A surface crowded with arginine and lysine poses a particular chemical problem: these side chains are long, flexible and well hydrated, so a binder that covers them must make up for the water it displaces. The site considered here, on a TNase-like domain-containing protein from Rhodobacterales, is such a surface, made mostly of loops and interspersed with tyrosines and glycines.

Target sequence: MYLIDGDTADVGNDRFRLVGYDTPETYKPRCRYEKALGDEATRRARQLVREAGTVEFIVLPGRDKYGRGLARIFLHGHDLGSILISEGLARPYRGGRRQSWCG

Starting antibody Fv: VH: QVQLVQSGAEVKKPGASVKVSCKGSGYTFTDAAMHWVRQAPGQRLEWIGEINSDSGEARYNQKFKGRVTLTVDISASTAYMELSSLRSEDTAVYYCAREDEYTGLVDIWGQGTLVTVSS VL: DVVMTQSPLSLPVTPGEPASISCRSSQSYDPDTLDGALNWYLQKPGQSPQLLIYGVSYRFSGVPDRFSGSGSGTDFTLKISRVEAEDVGVYYCMQDSDESITFGQGTKVEIK

Predicted starting complex, target first:
């Protein structure tokens, strides 16, 4: 398992959207703040997974509008997304257009 | 089962406003965004905007900026679209459509509401 | 603004024959960067639109396997391997990006 960014994971040849939250864009950010926060969210997510040692990767049924699989990551019972939200590195996401990170 | 039921047809005069309702059932209303799309006679589908049914935050197609307001009533599991300063070219069928929170697919559509604007 | 252009706009078909509908986008889409999603809808006479294909090539639940989608970049195609009477209606491609949703003009499929 490899975290592409704070809300995207690759497992083998499959890419997964980590549902329930949104992290800032790192590939095509709209501003420097978005890039910086997205890089931090990615670094922190990778650190949390590494420090947990073992994680629970829960595959959900279906695919998203981009064809990605759907999943959640739990670190000893704690949702990775919830941790990132509590640290100000992600926002809750329940569909629709994503909120800008650029003021 | 998931269902969106819209209010009935409306006939309006130019300059008036219309408010169309869309009641969702069979899912948790706050777990999805609601889209509004219209189709004038013989024309393509045209996106009006969307509203997050949890936060009430809305985004609009710039074409409708200043004339459309999207709202939700969470306790009633109902979304509303209000279009003001109506013109004859606003005659169309207006649809609500649900975006699933996990897939992002706009997969369930209401039956449509015909709004006729005539002098 | 993203413009979606369909061809043909009218497609009379004989039952049992294949059909092909093209959709061109004014913006290039790259699934690796998630710039936008490309979907196909069918609006049967007197009905609301129904989702057929999402993510360029994935069939929505309950959609028969005679429907397939393909494409990349700016050029996308919906194919019906053998048209049936129930397939009549207007087919729309749709782009779904962070900025907006836009539809193609529609392709009216009719039985001869």
């Amino acid at each position: 398992m490899y975290l592409i960014d704070g809300d995207t994971a690759d497992v083998g040849n499959d890419r997964f959207r980590l549902v329930g939250y949104d992290t800032p864009e790192t590939y095509k950010p709209r501003c420097r703040y978005e890039k910086a926060l997205g890089d931090e969210a990615t670094r922190r997510a990778r650190q949390l997974v590494r420090e947990a040692g073992t994680v629970e990767f829960i595959v959900l049924p279906g695919r998203d509008k981009y064809g990605r699989g759907l999943a959640r990551i739990f670190l000893h019972g704690h949702d990775l997304g919830s941790i990132l939200i509590s640290e100000g590195l992600a926002r809750p996401y329940r569909g629709g257009r994503r909120q800008s990170w650029c003021g | 089962q998931v269902q969106l039921v819209q209010s009935g047809a409306e006939v309006k005069k130019p300059g008036a406003s219309v408010k169309v309702s869309c009641k969702g059932s069979g899912y948790t209303f706050t777990d999805a965004a609601m889209h509004w799309v219209r189709q004038a006679p013989g024309q393509r589908l045209e996106w009006i905007g969307e509203i997050n049914s949890d936060s009430g935050e809305a985004r609009y197609n710039q074409k409708f900026k200043g004339r459309v307001t999207l709202t939700v009533d969470i306790s009633a599991s109902t979304a509303y679209m209000e279009l003001s300063s109506l013109r004859s070219e606003d005659t169309a069928v207006y649809y609500c459509a649900r975006e699933d929170e996990y897939t992002g697919l706009v997969d369930i559509w209401g039956q449509g509401t015909l709004v006729t604007v005539s002098s | 603004d993203v413009v979606m252009t369909q061809s043909p706009l009218s497609l009379p078909v004989t039952p049992g024959e294949p059909a092909s509908i093209s959709c061109r986008s004014s913006q290039s889409y790259d699934p690796d960067t998630l710039d936008g999603a490309l979907n196909w809808y069918l609006q049967k006479p007197g009905q609301s639109p129904q989702l057929l294909i999402y993510g360029v090539s994935y069939r929505f639940s309950g959609v028969p396997d005679r429907f397939s989608g393909s494409g990349s970049g700016t050029d996308f195609t919906l194919k019906i391997s053998r048209v049936e009477a129930e397939d009549v209606g207007v087919y729309y491609c749709m782009q779904d990006s962070d900025e907006s949703i836009t539809f193609g003009q529609g392709t009216k499929v009719e039985i001869k």

All structures and changes in binding described here are computed, and none has been measured. The prefixes H: and L: mark the binder's heavy and light chains, while unprefixed residues belong to the target. Numbering is sequential along each chain. Every variant is built on, and compared with, the current lead, meaning the best design so far.

The first substitution is H:glycine 104 to glutamine, in CDR-H3, where the glycine only grazes Lys65. Predicted binding is improved, and this variant becomes the current lead. H:Gln104 rests against Lys65 and Tyr93 and hydrogen-bonds to the latter, so it probably fills unused space while supplying a polar partner.

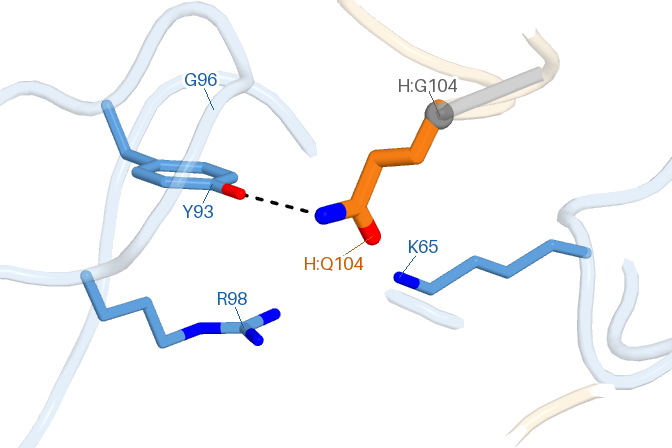
H:glycine 104 to glutamine, with the old residue in gray, the new in orange, and target residues Lys65, Tyr93, Gly96 and Arg98 in blue. The close-ups each come from a single predicted structure, whose polar contacts are dashed; the text goes by what most predictions agree on, which may be fewer bonds.

In the same loop, H:tyrosine 102 to arginine replaces a ring that lies against Val19 and Leu60 and hydrogen-bonds to Arg72. The change is computed to be unfavorable, so tyrosine stays. Arginine makes only glancing contact with Val19, Asp64 and Leu70, suggesting that it covers this nonpolar patch poorly.

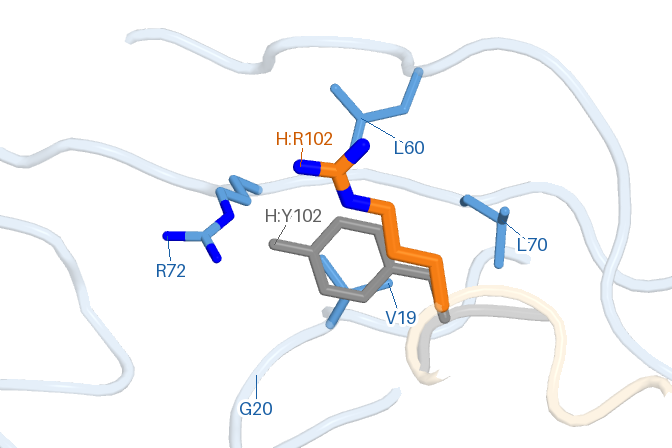
H:tyrosine 102 to arginine, shown with Val19, Leu60, Leu70 and Arg72.

H:leucine 105 to isoleucine shifts the branch point of a CDR-H3 side chain that leans on Lys65. Predicted binding is reduced, and leucine is retained. Isoleucine contacts both Asp64 and Lys65; elsewhere, H:Arg59 gains a hydrogen bond to the Arg97 backbone and H:Glu57 loses one to Gln99. These contacts do not explain the loss, though branching nearer the backbone may strain the loop.

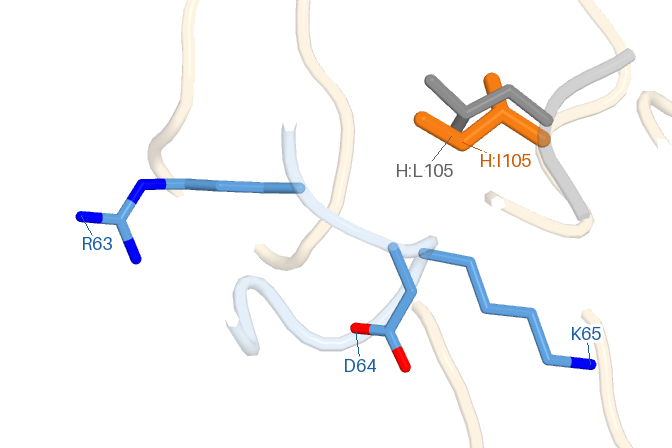
H:leucine 105 to isoleucine beside Arg63, Asp64 and Lys65.

H:glutamate 99 to phenylalanine alters a CDR-H3 residue that sits against Gly95 and hydrogen-bonds to the Gly96 backbone. This is computed to be strongly unfavorable and is dropped. The variant cannot be placed reliably on the target, so its contacts are unknown. A bulky ring unable to replace that hydrogen bond is plausibly a poor fit so close to the target backbone.

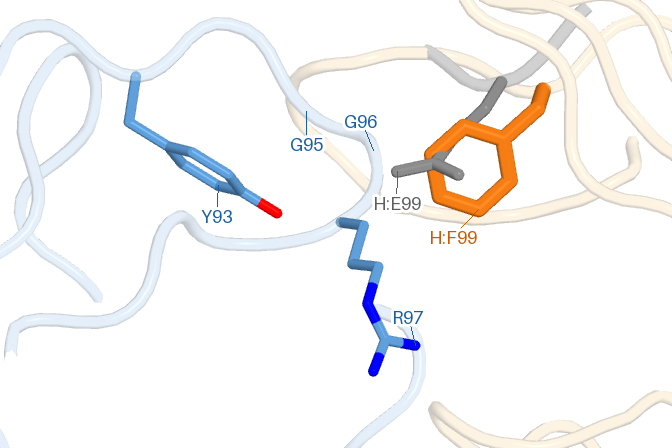
H:glutamate 99 to phenylalanine, with Tyr93, Gly95, Gly96 and Arg97.

In CDR-L1, L:aspartate 32 to glycine removes a side chain that just brushes Arg15. Predicted binding is essentially unchanged, and the current lead stands. Glycine has similarly faint contact with Arg15, so the aspartate apparently contributes little despite its complementary charge.

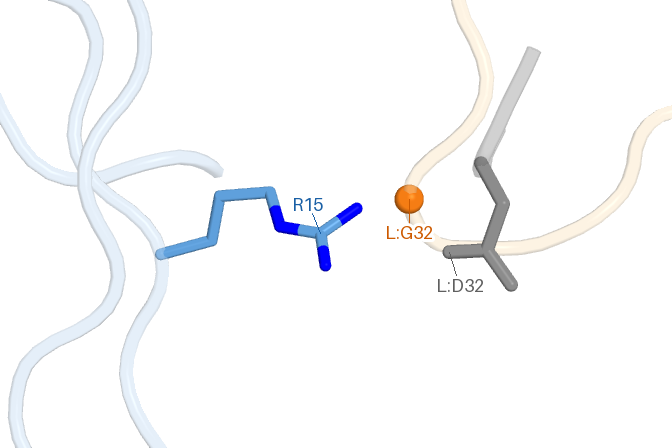
L:aspartate 32 to glycine near Arg15.

H:alanine 32 to proline changes a CDR-H1 residue in marginal contact with Arg94. Predicted binding is greatly improved, and proline is carried forward. Its ring packs against Arg94, the H:Thr30 backbone gains a hydrogen bond to that arginine, and H:Asn52 gains one to the Gly95 backbone. Salt bridges from H:Asp31 to Arg94 and H:Glu50 to Arg97 disappear, as does the bond from H:Glu57 to Gln99. Proline restricts backbone motion and may hold the loop in a shape whose fit outweighs those losses.

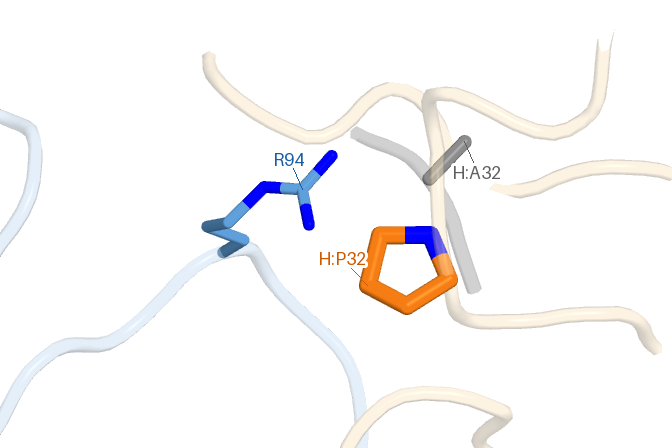
H:alanine 32 to proline beside Arg94.

In CDR-H2, H:aspartate 54 to glutamate lengthens a side chain that forms a salt bridge with Arg94. The substitution is computed to be unfavorable and is set aside. Glutamate scarcely contacts Arg94, and H:Asn52 loses its bond to Gly95, although H:Asp31 regains its salt bridge. Because the charge is the same, the likely problem is where the longer side chain puts it.

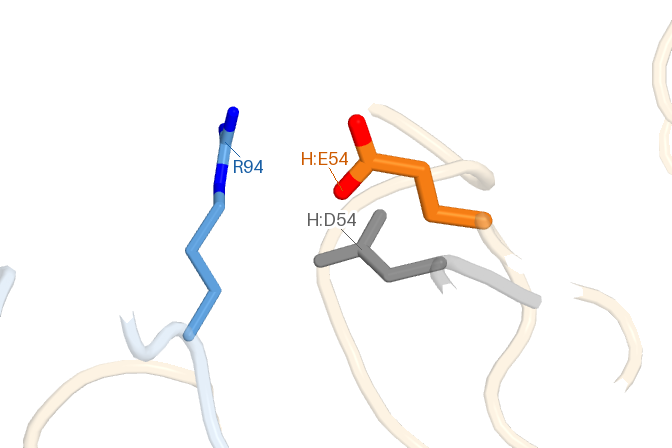
H:aspartate 54 to glutamate, shown with Arg94.

L:tyrosine 58 to arginine replaces a CDR-L2 ring lying on Arg63 and Gly67. Predicted binding is reduced, so tyrosine remains. Arginine keeps those contacts but brings positive charge close to Arg63, and L:Asp35 loses its salt bridge to Lys28. Repulsion is a probable cause.

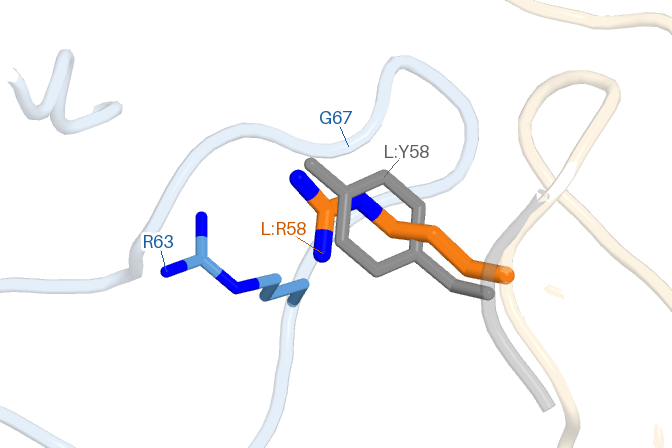
L:tyrosine 58 to arginine beside Arg63 and Gly67.

H:glutamate 101 to tyrosine changes a CDR-H3 residue that both packs against Arg94 and pairs with its charge. Predicted binding is sharply reduced, and the variant is discarded. Tyrosine preserves the packing without the salt bridge. H:Thr30 and H:Pro32 also lose their hold on Arg94, and H:Asn52 its bond to Gly95, while H:Glu50 regains its bridge to Arg97. The glutamate may position Arg94 for its other partners.

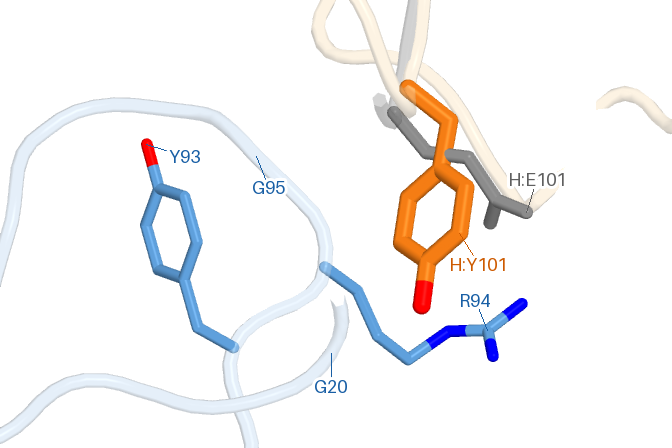
H:glutamate 101 to tyrosine, with Gly20, Tyr93, Arg94 and Gly95.

H:tyrosine 102 to serine keeps a hydroxyl but removes the ring, which in the current lead rests on Val19. This is computed to be highly unfavorable and is not kept. Serine hardly reaches Val19 or Leu70. Hydrogen bonds from H:Gln104 to Tyr93 and H:Asn52 to Gly95 are lost, though H:Gln104 now contacts Gly95 and H:Glu57 bonds to Gln99. A hydroxyl alone seems unable to do the ring's work.

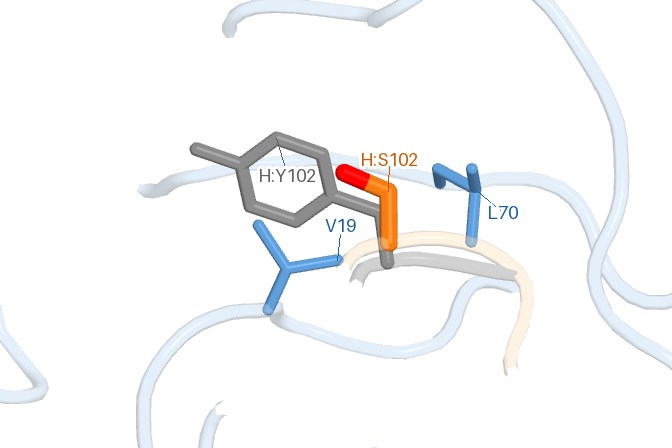
H:tyrosine 102 to serine near Val19 and Leu70.

H:tyrosine 102 to alanine trades the same ring on Val19 for a methyl group. Predicted binding is reduced, leaving the current lead in place. Alanine only skims Val19 and Leu70, and H:Gln104 again loses its bond to Tyr93. Lost packing on Val19 could account for arginine, serine and alanine alike, although it does not explain why serine costs more.

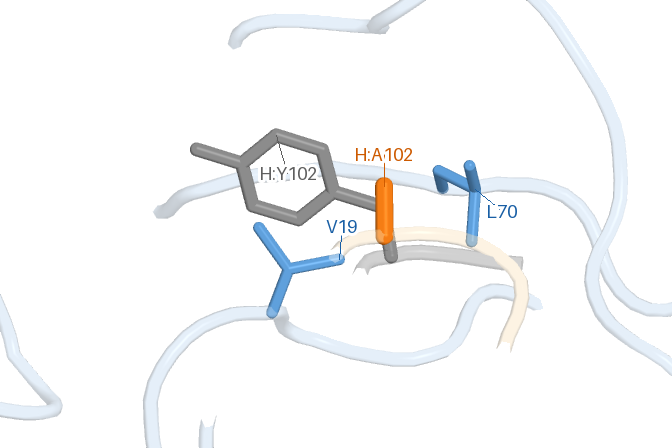
H:tyrosine 102 to alanine near Val19 and Leu70.

H:proline 32 to serine puts a more flexible, polar residue where the CDR-H1 ring meets Arg94. Predicted binding is greatly reduced, and proline stays. Serine makes little contact with Arg94, the H:Thr30 and H:Asn52 hydrogen bonds vanish, and H:Glu101 loses its salt bridge. New links from H:Asp31 to Arg94 and H:Tyr102 to Arg72 apparently fail to compensate, supporting the idea that proline organizes this region.

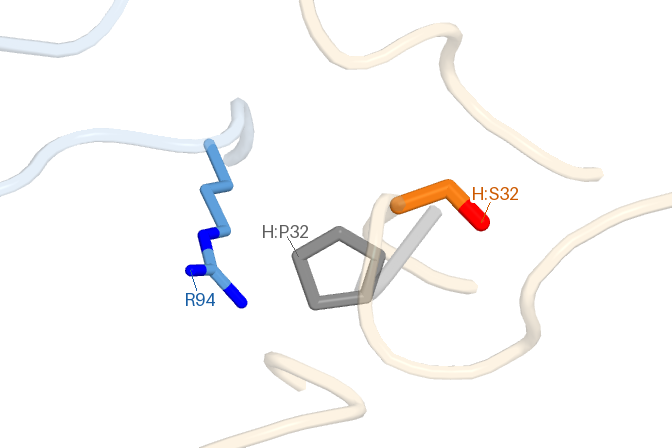
H:proline 32 to serine beside Arg94.

In CDR-L1, L:glycine 36 to tyrosine adds a large side chain at a position in light contact with Tyr66. The substitution is computed to be favorable and joins the current lead. The tyrosine itself still only grazes Tyr66, so its own contacts do not explain the gain. L:Asp98 acquires a hydrogen bond to the Arg98 backbone, which suggests an indirect effect on the neighboring loop.

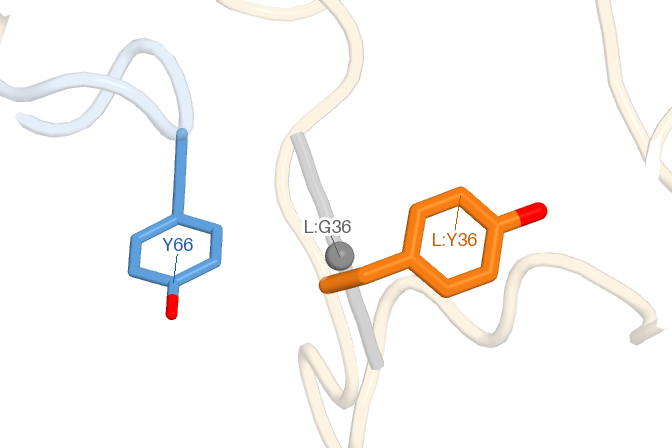
L:glycine 36 to tyrosine, shown with Tyr66.

L:tyrosine 54 to tryptophan enlarges a framework residue that lies along Arg63, Asp64 and Lys65. The change is computed to be strongly unfavorable and is rejected. Tryptophan touches the same residues, while H:Glu99 loses its packing against Gly95. That hardly explains so large a penalty; perhaps the bigger ring disturbs how the binder sits.

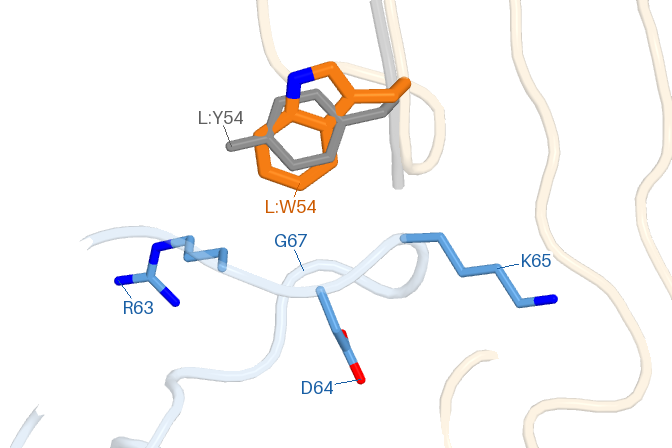
L:tyrosine 54 to tryptophan, with Arg63, Asp64, Lys65 and Gly67.

H:glutamate 101 to tryptophan exchanges the CDR-H3 salt bridge partner of Arg94 for a broad aromatic ring. Predicted binding is much reduced, and glutamate is kept. Tryptophan lies against Arg94, but the salt bridge goes, along with the H:Thr30, H:Pro32 and H:Asn52 contacts. H:Tyr102 picks up contacts with Leu60 and Pro61. As with tyrosine here, aromatic packing appears to be no substitute for the carboxylate.

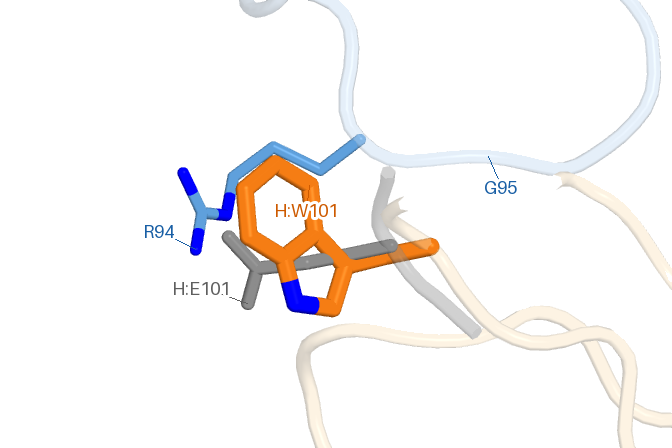
H:glutamate 101 to tryptophan beside Arg94 and Gly95.

L:aspartate 98 to arginine reverses the charge of a CDR-L3 residue that engages Arg98 through packing, a salt bridge and a hydrogen bond to its backbone. Predicted binding is reduced, so aspartate remains. Those interactions give way to a positive charge near Arg30 and Arg98, and H:Asp54 loses its packing on Arg94. Attraction has probably become repulsion.

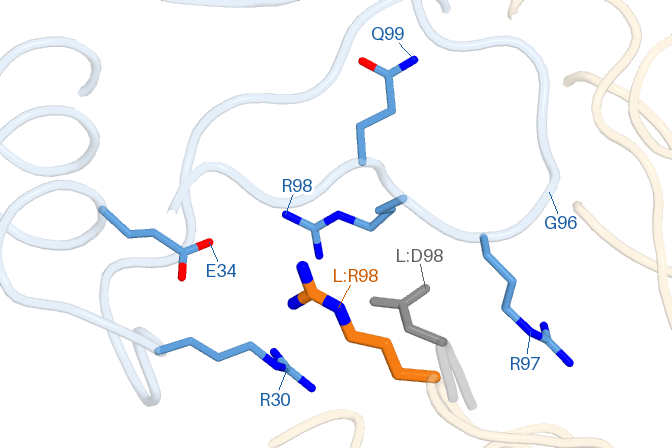
L:aspartate 98 to arginine, with Arg30, Glu34, Arg97 and Arg98.

H:threonine 30 to isoleucine alters a CDR-H1 residue whose backbone hydrogen-bonds to Arg94. Predicted binding is about the same, and the substitution is not adopted. Isoleucine merely brushes Arg94, and H:Asp54 no longer packs against that arginine. Neither the hydrogen bond nor that packing therefore seems essential.

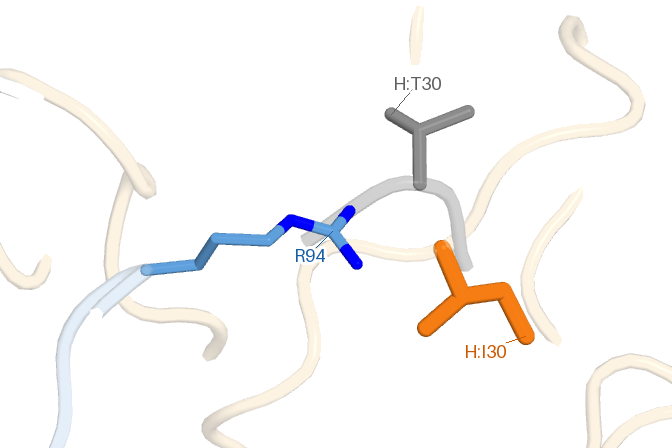
H:threonine 30 to isoleucine near Arg94.

The best design overall combines H:glycine 104 to glutamine, H:alanine 32 to proline and L:glycine 36 to tyrosine. Its predicted binding is greatly improved over the start, and its interface is modelled with confidence.

Final design: VH: QVQLVQSGAEVKKPGASVKVSCKGSGYTFTDPAMHWVRQAPGQRLEWIGEINSDSGEARYNQKFKGRVTLTVDISASTAYMELSSLRSEDTAVYYCAREDEYTQLVDIWGQGTLVTVSS VL: DVVMTQSPLSLPVTPGEPASISCRSSQSYDPDTLDYALNWYLQKPGQSPQLLIYGVSYRFSGVPDRFSGSGSGTDFTLKISRVEAEDVGVYYCMQDSDESITFGQGTKVEIK

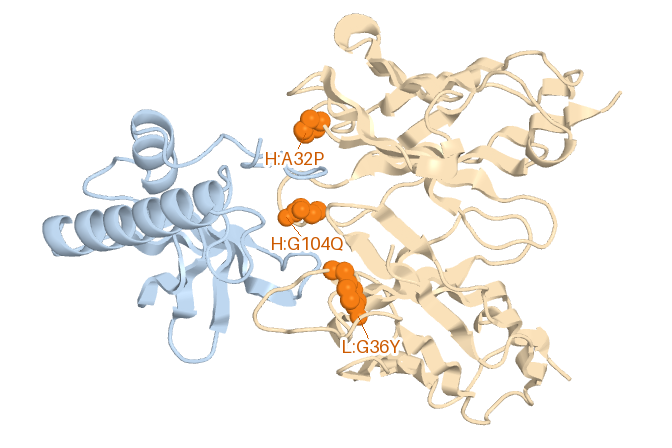
The final complex, with the target in pale blue, the binder in pale orange and side chains that differ from the start as orange spheres.

The predictions favor a binder that meets this target's basic loops with precisely placed acids: H:Glu101 and H:Asp54 at Arg94, H:Glu99 along Gly95 to Arg97, and L:Asp98 at Arg98. L:Asp96 and L:Asp35 also form modelled salt bridges, though no variant tests them. Around these charges, the predictions favor a rigid H:Pro32 against Arg94, a polar H:Gln104 reaching Tyr93, and H:Leu105 against Lys65. Tyrosine is the preferred residue among those tried at H:102 over Val19, at L:54 and L:58 along the Arg63 loop, and, for less clear reasons, at L:36. H:Thr30 and L:Asp32 tolerate the substitutions tried.

The predictions argue against placing arginine beside the target's arginines, replacing well-paired acids with aromatic rings, or removing the rings of H:Pro32 and H:Tyr102. Even conservative changes in length, branching or ring size reduce predicted binding at H:54, H:105 and L:54, so shape appears to matter here alongside charge.